The target is an LptE family protein from Ignavibacteria. Its site combines an aspartate-rich helical surface, exposed hydrophobic side chains, and neighbouring strands and loops.

Target sequence: MNCKKITIIYCLFVLTAIHNFTGCFYSFTGASVPSHLKTVAIPVFDDKSGYGDATLRESFTRKLTQKFIDDNTLMVAPKADADAILECTIVSVSPEVPQSVTSSENGTETVSVRRITVTVRAVFKDLVKKKTISEKRYSDYGDFDADTDVVIGRKQAVESAIDKISDDILLGTVSNW

The starting design is a two-helix minibinder of 63 residues: QRLLRRLLIMMRRRMRKMMDSMLESLQQMLEEMQQSGGASPEEIRAVQEMIITLLRIMLRMFP

The two are predicted to dock like this:
Amino acid sequence: MNCKKITIIYCLFVLTAIHNFTGCFYSFTGASVPSHLKTVAIPVFDDKSGYGDATLRESFTRKLTQKFIDDNTLMVAPKADADAILECTIVSVSPEVPQSVTSSENGTETVSVRRITVTVRAVFKDLVKKKTISEKRYSDYGDFDADTDVVIGRKQAVESAIDKISDDILLGTVSNW
Amino acid sequence: QRLLRRLLIMMRRRMRKMMDSMLESLQQMLEEMQQSGGASPEEIRAVQEMIITLLRIMLRMFP
Repeated sequence: MNCKKITIIYCLFVLTAIHNFTGCFYSFTGASVPSHLKTVAIPVFDDKSGYGDATLRESFTRKLTQKFIDDNTLMVAPKADADAILECTIVSVSPEVPQSVTSSENGTETVSVRRITVTVRAVFKDLVKKKTISEKRYSDYGDFDADTDVVIGRKQAVESAIDKISDDILLGTVSNW
Repeated sequence: QRLLRRLLIMMRRRMRKMMDSMLESLQQMLEEMQQSGGASPEEIRAVQEMIITLLRIMLRMFP
């Protein structure tokens, strides 16, 4: 009885996973940036998060810019020379949220993972046709082990979230056409 | 090379999101087991260890 239910659930999970991976291949083959857009300007991020890290906006801007340079679909250029502009705002940096249950038989030793979620709003504008192409919110996270140095761990988690969101923005900008 | 890099980024992102979904499912199952009071302490501990293991894997693969 229970084996049949477990088998059915496992099969549904595997089928769902296969469908998700197949969709990835289709997206990969169909994406293209319009030919009139050759350059993009990426101004310094606006930081509305209240997080209090003065380096956050610069770190984010540098990471996203590097992702666009590495992809090489759109050349990064100053606003005066750009065909498009990608205006990004750091909307929030959420408080750390526990991702694991800490327990032990003696109640003294635990493993704790905490997650910081960052949310960015990106507005992509066509400066040639003078219209907004898209406005999207991107949210992603970084995890760290709270059993280590929390100050370093938190900083690494924010940097990880920045890296992941930069990938999301790149893909959402150059491969979602 | 551009297309390969994008494919790798997309595949890594989808794998990460799938592992997140698995983690959420396990955490929800653990809460239901603890609230119902019908699950044995051994069953609860087993689910807790699966959650911890998955979190450690995710930290190593998607830091």

All structures and outcomes here are computed rather than measured, and real binding may differ. Each trial modifies the baseline, the best design so far. Residues numbered above 63 belong to the target, and lower numbers belong to the binder unless marked otherwise.

Against the starting baseline, Leu7→Gly + Leu55→Met is predicted to give a poorer binder. Leu7, in the first helix, rests on target Phe28, while Leu55, in the second, meets Gln99 and Val113. The variant cannot be placed reliably on the target. Glycine removes a hydrophobic side chain and tends to loosen helices, a plausible cause, although the methionine may contribute.

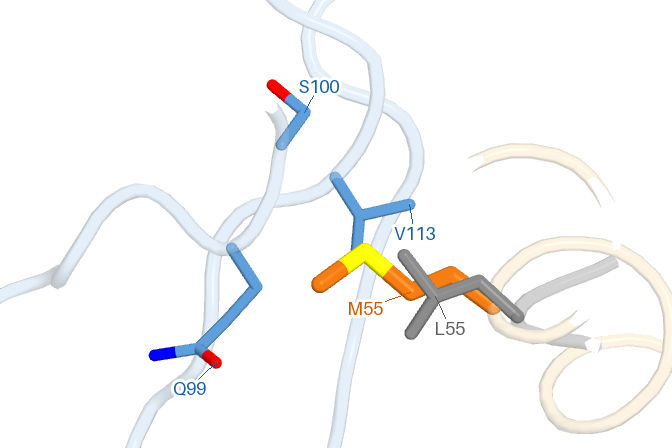
Leu55→Met near target Gln99, Ser100 and Val113, with the old side chain gray, the new one orange and target residues blue. Here and below, any dashes link polar atoms that lie close in one sampled model; the description keeps to bonds found in a majority of the models.

Introducing Leu7→Pro + Met10→His is expected to lower binding. Both original residues touch target Phe28, and Met10 also reaches target Cys24 and Leu171. The new arrangement is uncertain. Proline may disrupt the first helix, and the more polar histidine may suit this hydrophobic patch poorly.

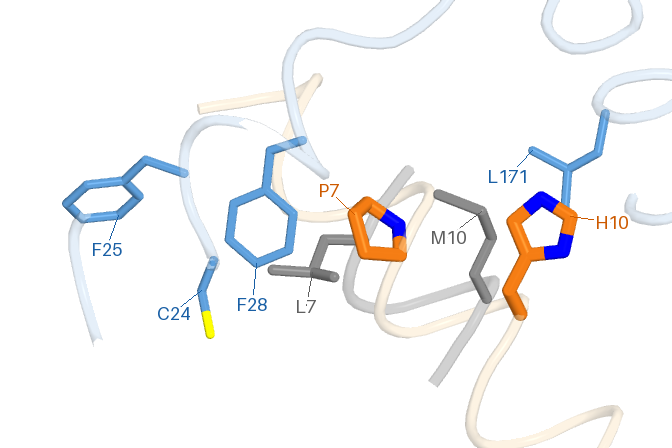
Leu7→Pro + Met10→His beside target Cys24, Phe25, Phe28 and Leu171.

For Leu3→Ala + Gln27→Met, the prediction is essentially no change, so the baseline stays. Alanine keeps the contact with target Phe28, suggesting that position 3 needs little bulk. Further along the first helix, methionine lies against Gln99, which glutamine only grazes, without evident benefit.

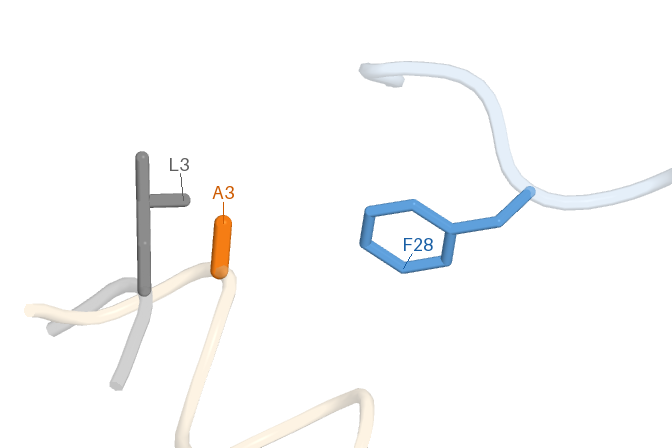
Leu3→Ala next to target Phe28.

Our model suggests that Arg13→His + Asp20→Glu hinders recognition of the target. In the baseline's first helix, Arg13 forms a salt bridge with Asp168, while Asp20 pairs with Arg115 and hydrogen-bonds to Tyr141. No dependable complex emerges for the variant. The shorter, mostly neutral histidine or the longer glutamate could upset this polar arrangement.

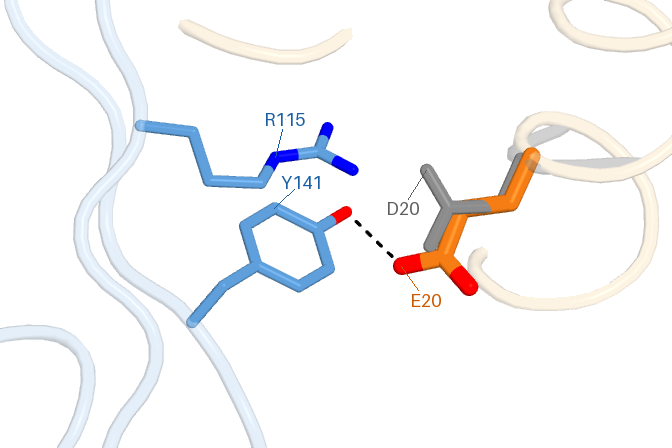
Asp20→Glu with target Arg115 and Tyr141.

Relative to the baseline, Arg6→Leu + Arg16→Lys is predicted to make a far poorer binder. Arg6 forms a salt bridge with Asp71 and a hydrogen bond with Thr73, and Arg16 pairs with Asp140. The variant's contacts are unresolved. Lysine keeps its charge whereas leucine can make neither polar interaction, so position 6 is the likelier cause, though it is not tested alone.

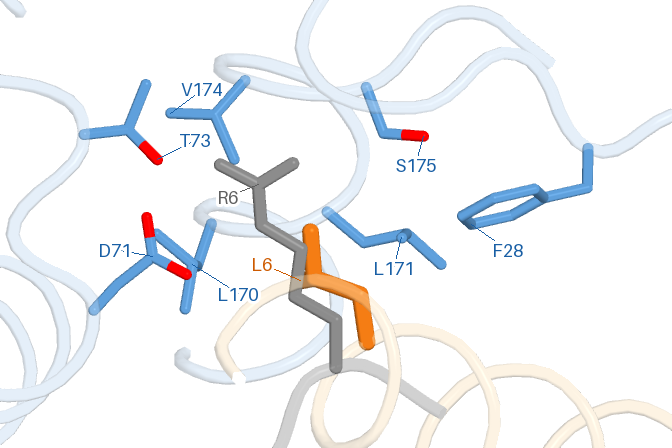
Arg6→Leu among target Asp71, Thr73, Leu171 and Val174.

Introducing Leu4→Val + Phe62→Tyr is expected to leave binding about the same, and neither substitution is kept. Leu4 only brushes target Phe28, so little is lost when valine makes no lasting contact. In the binder's C-terminal loop, Phe62 hydrogen-bonds to Lys164 through its backbone, while tyrosine scarcely reaches that residue. Neither original contact appears decisive.

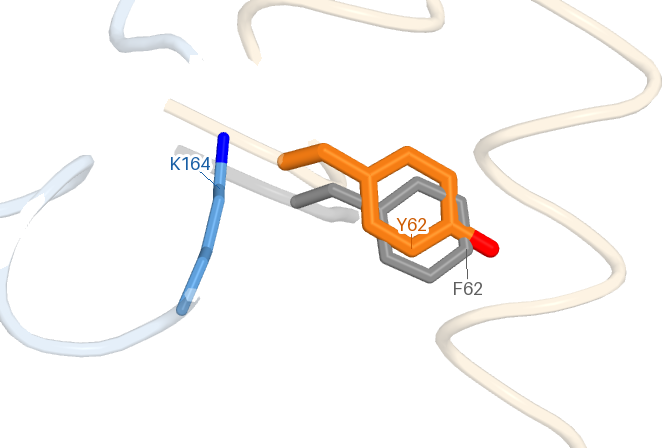
Phe62→Tyr beside target Lys164.

For Gln48→Glu + Phe62→Gln, the prediction is a large improvement, and the pair enters the baseline. In the second helix, Glu48 settles against Val101 and Ser103, which glutamine only skims. Gln62 hydrogen-bonds to the backbone of Asp143 and touches Ser160, while neighbouring Pro63 gains packing against Ser160, Asp163 and Lys164. The Arg16 salt bridge to Asp140 is lost. A flexible amide may seat the tail better on this polar surface than an aromatic ring does, but neither substitution can be credited separately.

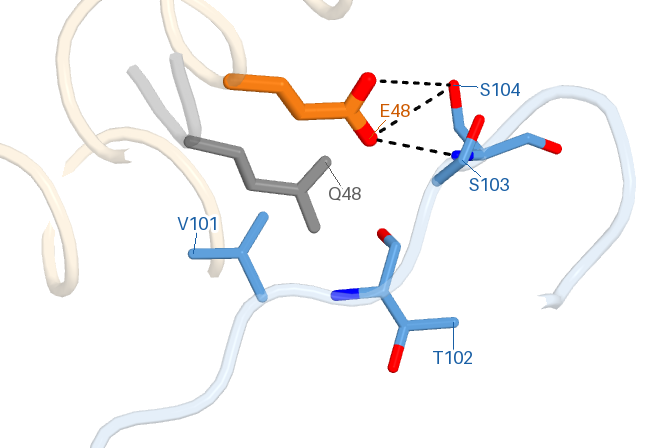
Gln48→Glu along target Val101, Thr102, Ser103 and Ser104.

The model suggests that Ile52→Trp + Gln62→Tyr severely hinders recognition. Ile52, in the second helix, fits against Val101 and Val111, and Gln62 holds the Asp143 backbone. The variant finds no convincing placement. Tryptophan may crowd the valines, and tyrosine may be unable to reproduce glutamine's hydrogen bond.

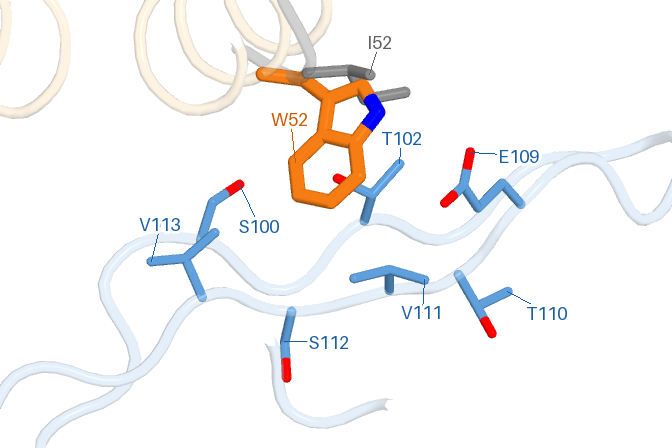
Ile52→Trp near target Ser100, Glu109, Val111 and Val113.

Against the baseline, Asp20→Glu + Pro63→Ala is predicted to yield a poorer binder. Glu20 hydrogen-bonds to Tyr141 but lacks aspartate's salt bridge with Arg115. Ala63 gives up proline's backbone hydrogen bond to Ser160 and its packing along that target helix. Either loss could explain the decline, as could the disappearance of a salt bridge between Arg45 and Glu105.

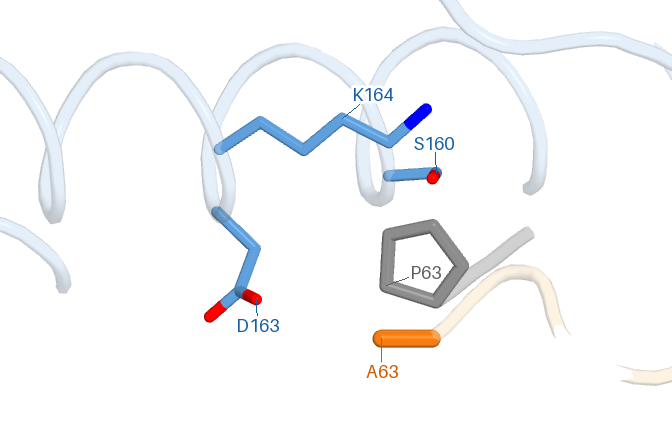
Pro63→Ala with target Ser160, Asp163 and Lys164.

Introducing Arg5→Glu + Arg13→Leu is expected to leave binding roughly intact, and the baseline stands. The Arg5 hydrogen bond to the Asp70 backbone and the Arg13 salt bridge with Asp168 both give way to glancing contacts. Binder Arg12 gains a salt bridge with Asp167, which may compensate on the same acidic surface.

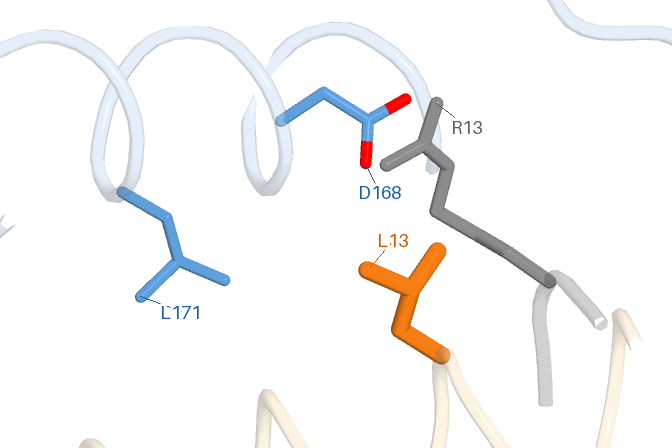
Arg13→Leu near target Asp168 and Leu171.

For Arg2→Tyr + Pro63→Lys, the computed result is a large regression. Arg2 hydrogen-bonds to Thr73 and the backbones of Asp71 and Asn72; tyrosine stays in this region but bonds only to Asn72. Lys63 keeps none of proline's contacts. The pair may loosen both ends of the binder chain, with lysine perhaps also repelled by Lys164.

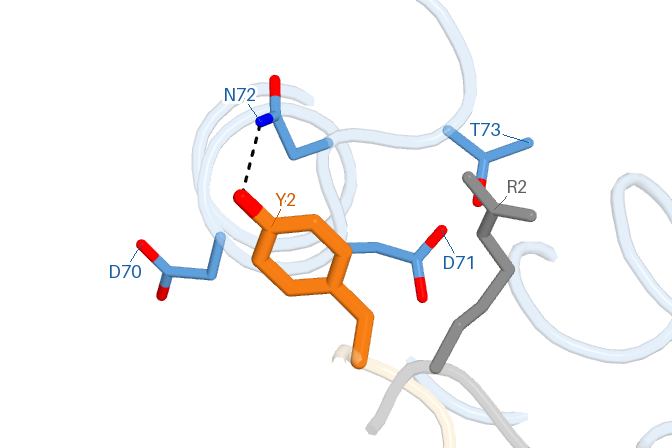
Arg2→Tyr beside target Asp70, Asp71, Asn72 and Thr73.

Our model suggests that Arg13→His + Gln62→Ile greatly impairs recognition. The original residues bond to Asp168 and the Asp143 backbone, respectively, and the variant's position is too uncertain to assign contacts. Isoleucine's side chain cannot hydrogen-bond, which may unseat the tail. Histidine at position 13 also features in an earlier unfavourable pair, so it remains a possible cause.

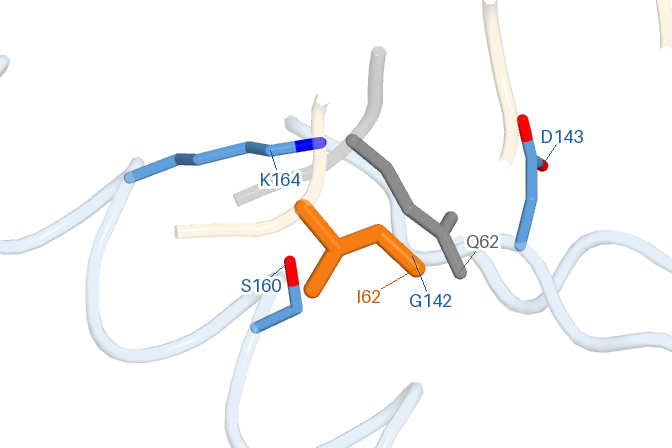
Gln62→Ile among target Gly142, Asp143, Ser160 and Lys164.

Compared with the baseline, Arg16→His + Gln27→Arg is predicted to produce a better binder, and both substitutions are carried forward. Arg16 holds a positive charge close to Lys164, whereas histidine keeps the packing and probably eases the repulsion. Arg27 turns a marginal contact with Gln99 into a hydrogen bond to its backbone. Elsewhere, Arg6 gains a bond to the Val174 backbone. Either substitution, or both, could account for the improvement.

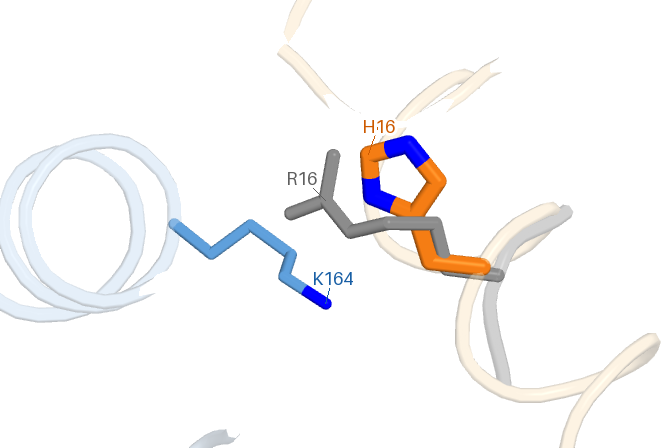
Arg16→His beside target Lys164, with the old binder laid onto the new pose.

Introducing Met18→Ile + Met22→Gln is expected to have little effect on binding, and the pair is not adopted. Neither first-helix methionine contacts the target consistently in the baseline. Ile18 now meets target Ala17, Asn20 and Phe21, and Gln22 meets target Phe13. The contacts do not explain why this added packing brings no gain.

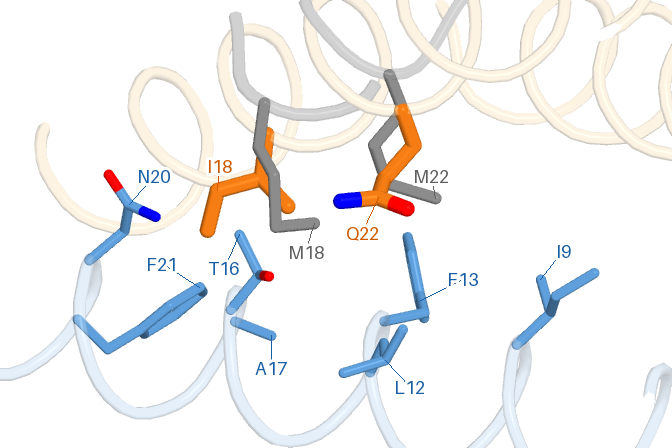
Met18→Ile + Met22→Gln facing target Phe13, Ala17, Asn20 and Phe21.

For Arg13→Leu + Glu48→His, the prediction is no appreciable change, and the baseline is retained. Leucine forfeits salt bridges with Asp140 and Asp168 but lies against Lys164, Asp167 and Asp168. His48 keeps contact with Val101 while losing glutamate's hydrogen bonds to Ser104. These polar interactions appear dispensable here, perhaps because some packing survives.

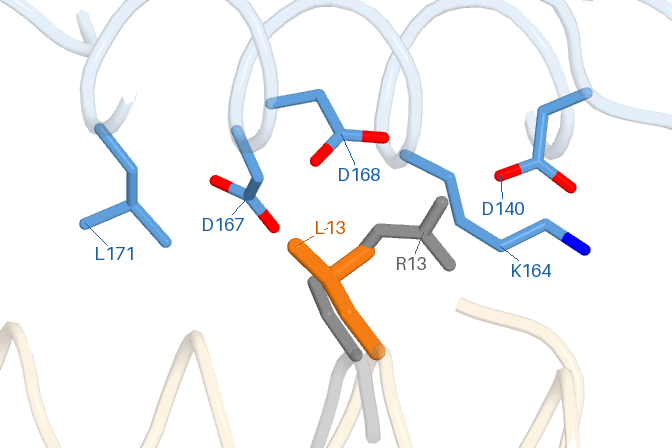
Arg13→Leu among target Asp140, Lys164, Asp167 and Asp168.

The model suggests that Met10→Tyr + Leu55→Ala hardly affects recognition, so neither is carried forward. Tyrosine exchanges methionine's contacts with target Phe28 and Leu171 for one with Trp177, and Ala55 touches Val113 instead of Gln99. Both positions seem able to find alternative hydrophobic partners.

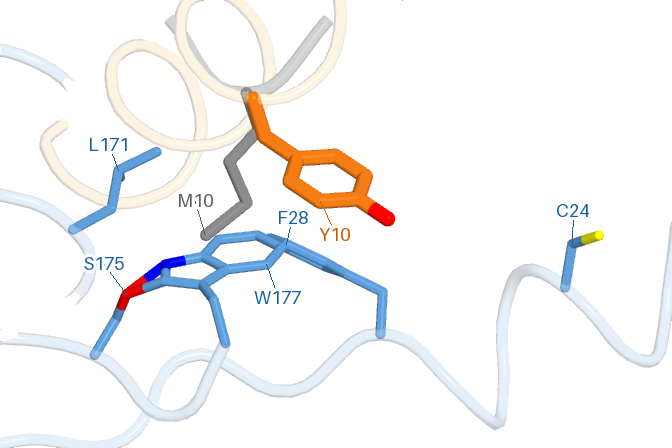
Met10→Tyr near target Phe28, Leu171 and Trp177.

The best design overall carries Arg16→His + Gln27→Arg + Gln48→Glu + Phe62→Gln. It is predicted to bind far better than the starting design, with a confidently modelled interface.

Final sequence: QRLLRRLLIMMRRRMHKMMDSMLESLRQMLEEMQQSGGASPEEIRAVEEMIITLLRIMLRMQP

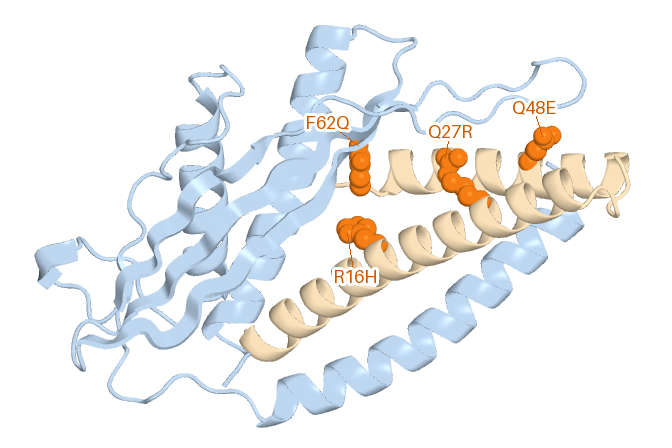
The final complex, with the target pale blue, the binder pale orange and side chains that differ from the start as orange spheres.

The predictions favour a binder anchored at both ends of its chain. At one end, Arg2 and Arg6 supply positive charge and hydrogen bonds around target Asp71 and Thr73. At the other, the Gln62 amide bonds to the Asp143 backbone, and Pro63 rests against Ser160, Asp163 and Lys164. Between them, the favoured design places a mostly neutral His16 beside Lys164, a long Arg27 at the Gln99 backbone, a short acidic Asp20 by Tyr141, and a compact hydrophobic Ile52 against Val101 and Val111. Glu48 bonds to Ser104, although histidine is tolerated there, as are Ala3, Tyr10, Leu13 and Ala55 in the pairs tried.

The predictions disfavour helix breakers at position 7, loss of either anchoring arginine or the terminal proline, histidine at 13, glutamate at 20, tryptophan at 52, and tyrosine or isoleucine in place of Gln62. Because every substitution is tested with a partner, each of these single-position preferences remains an inference.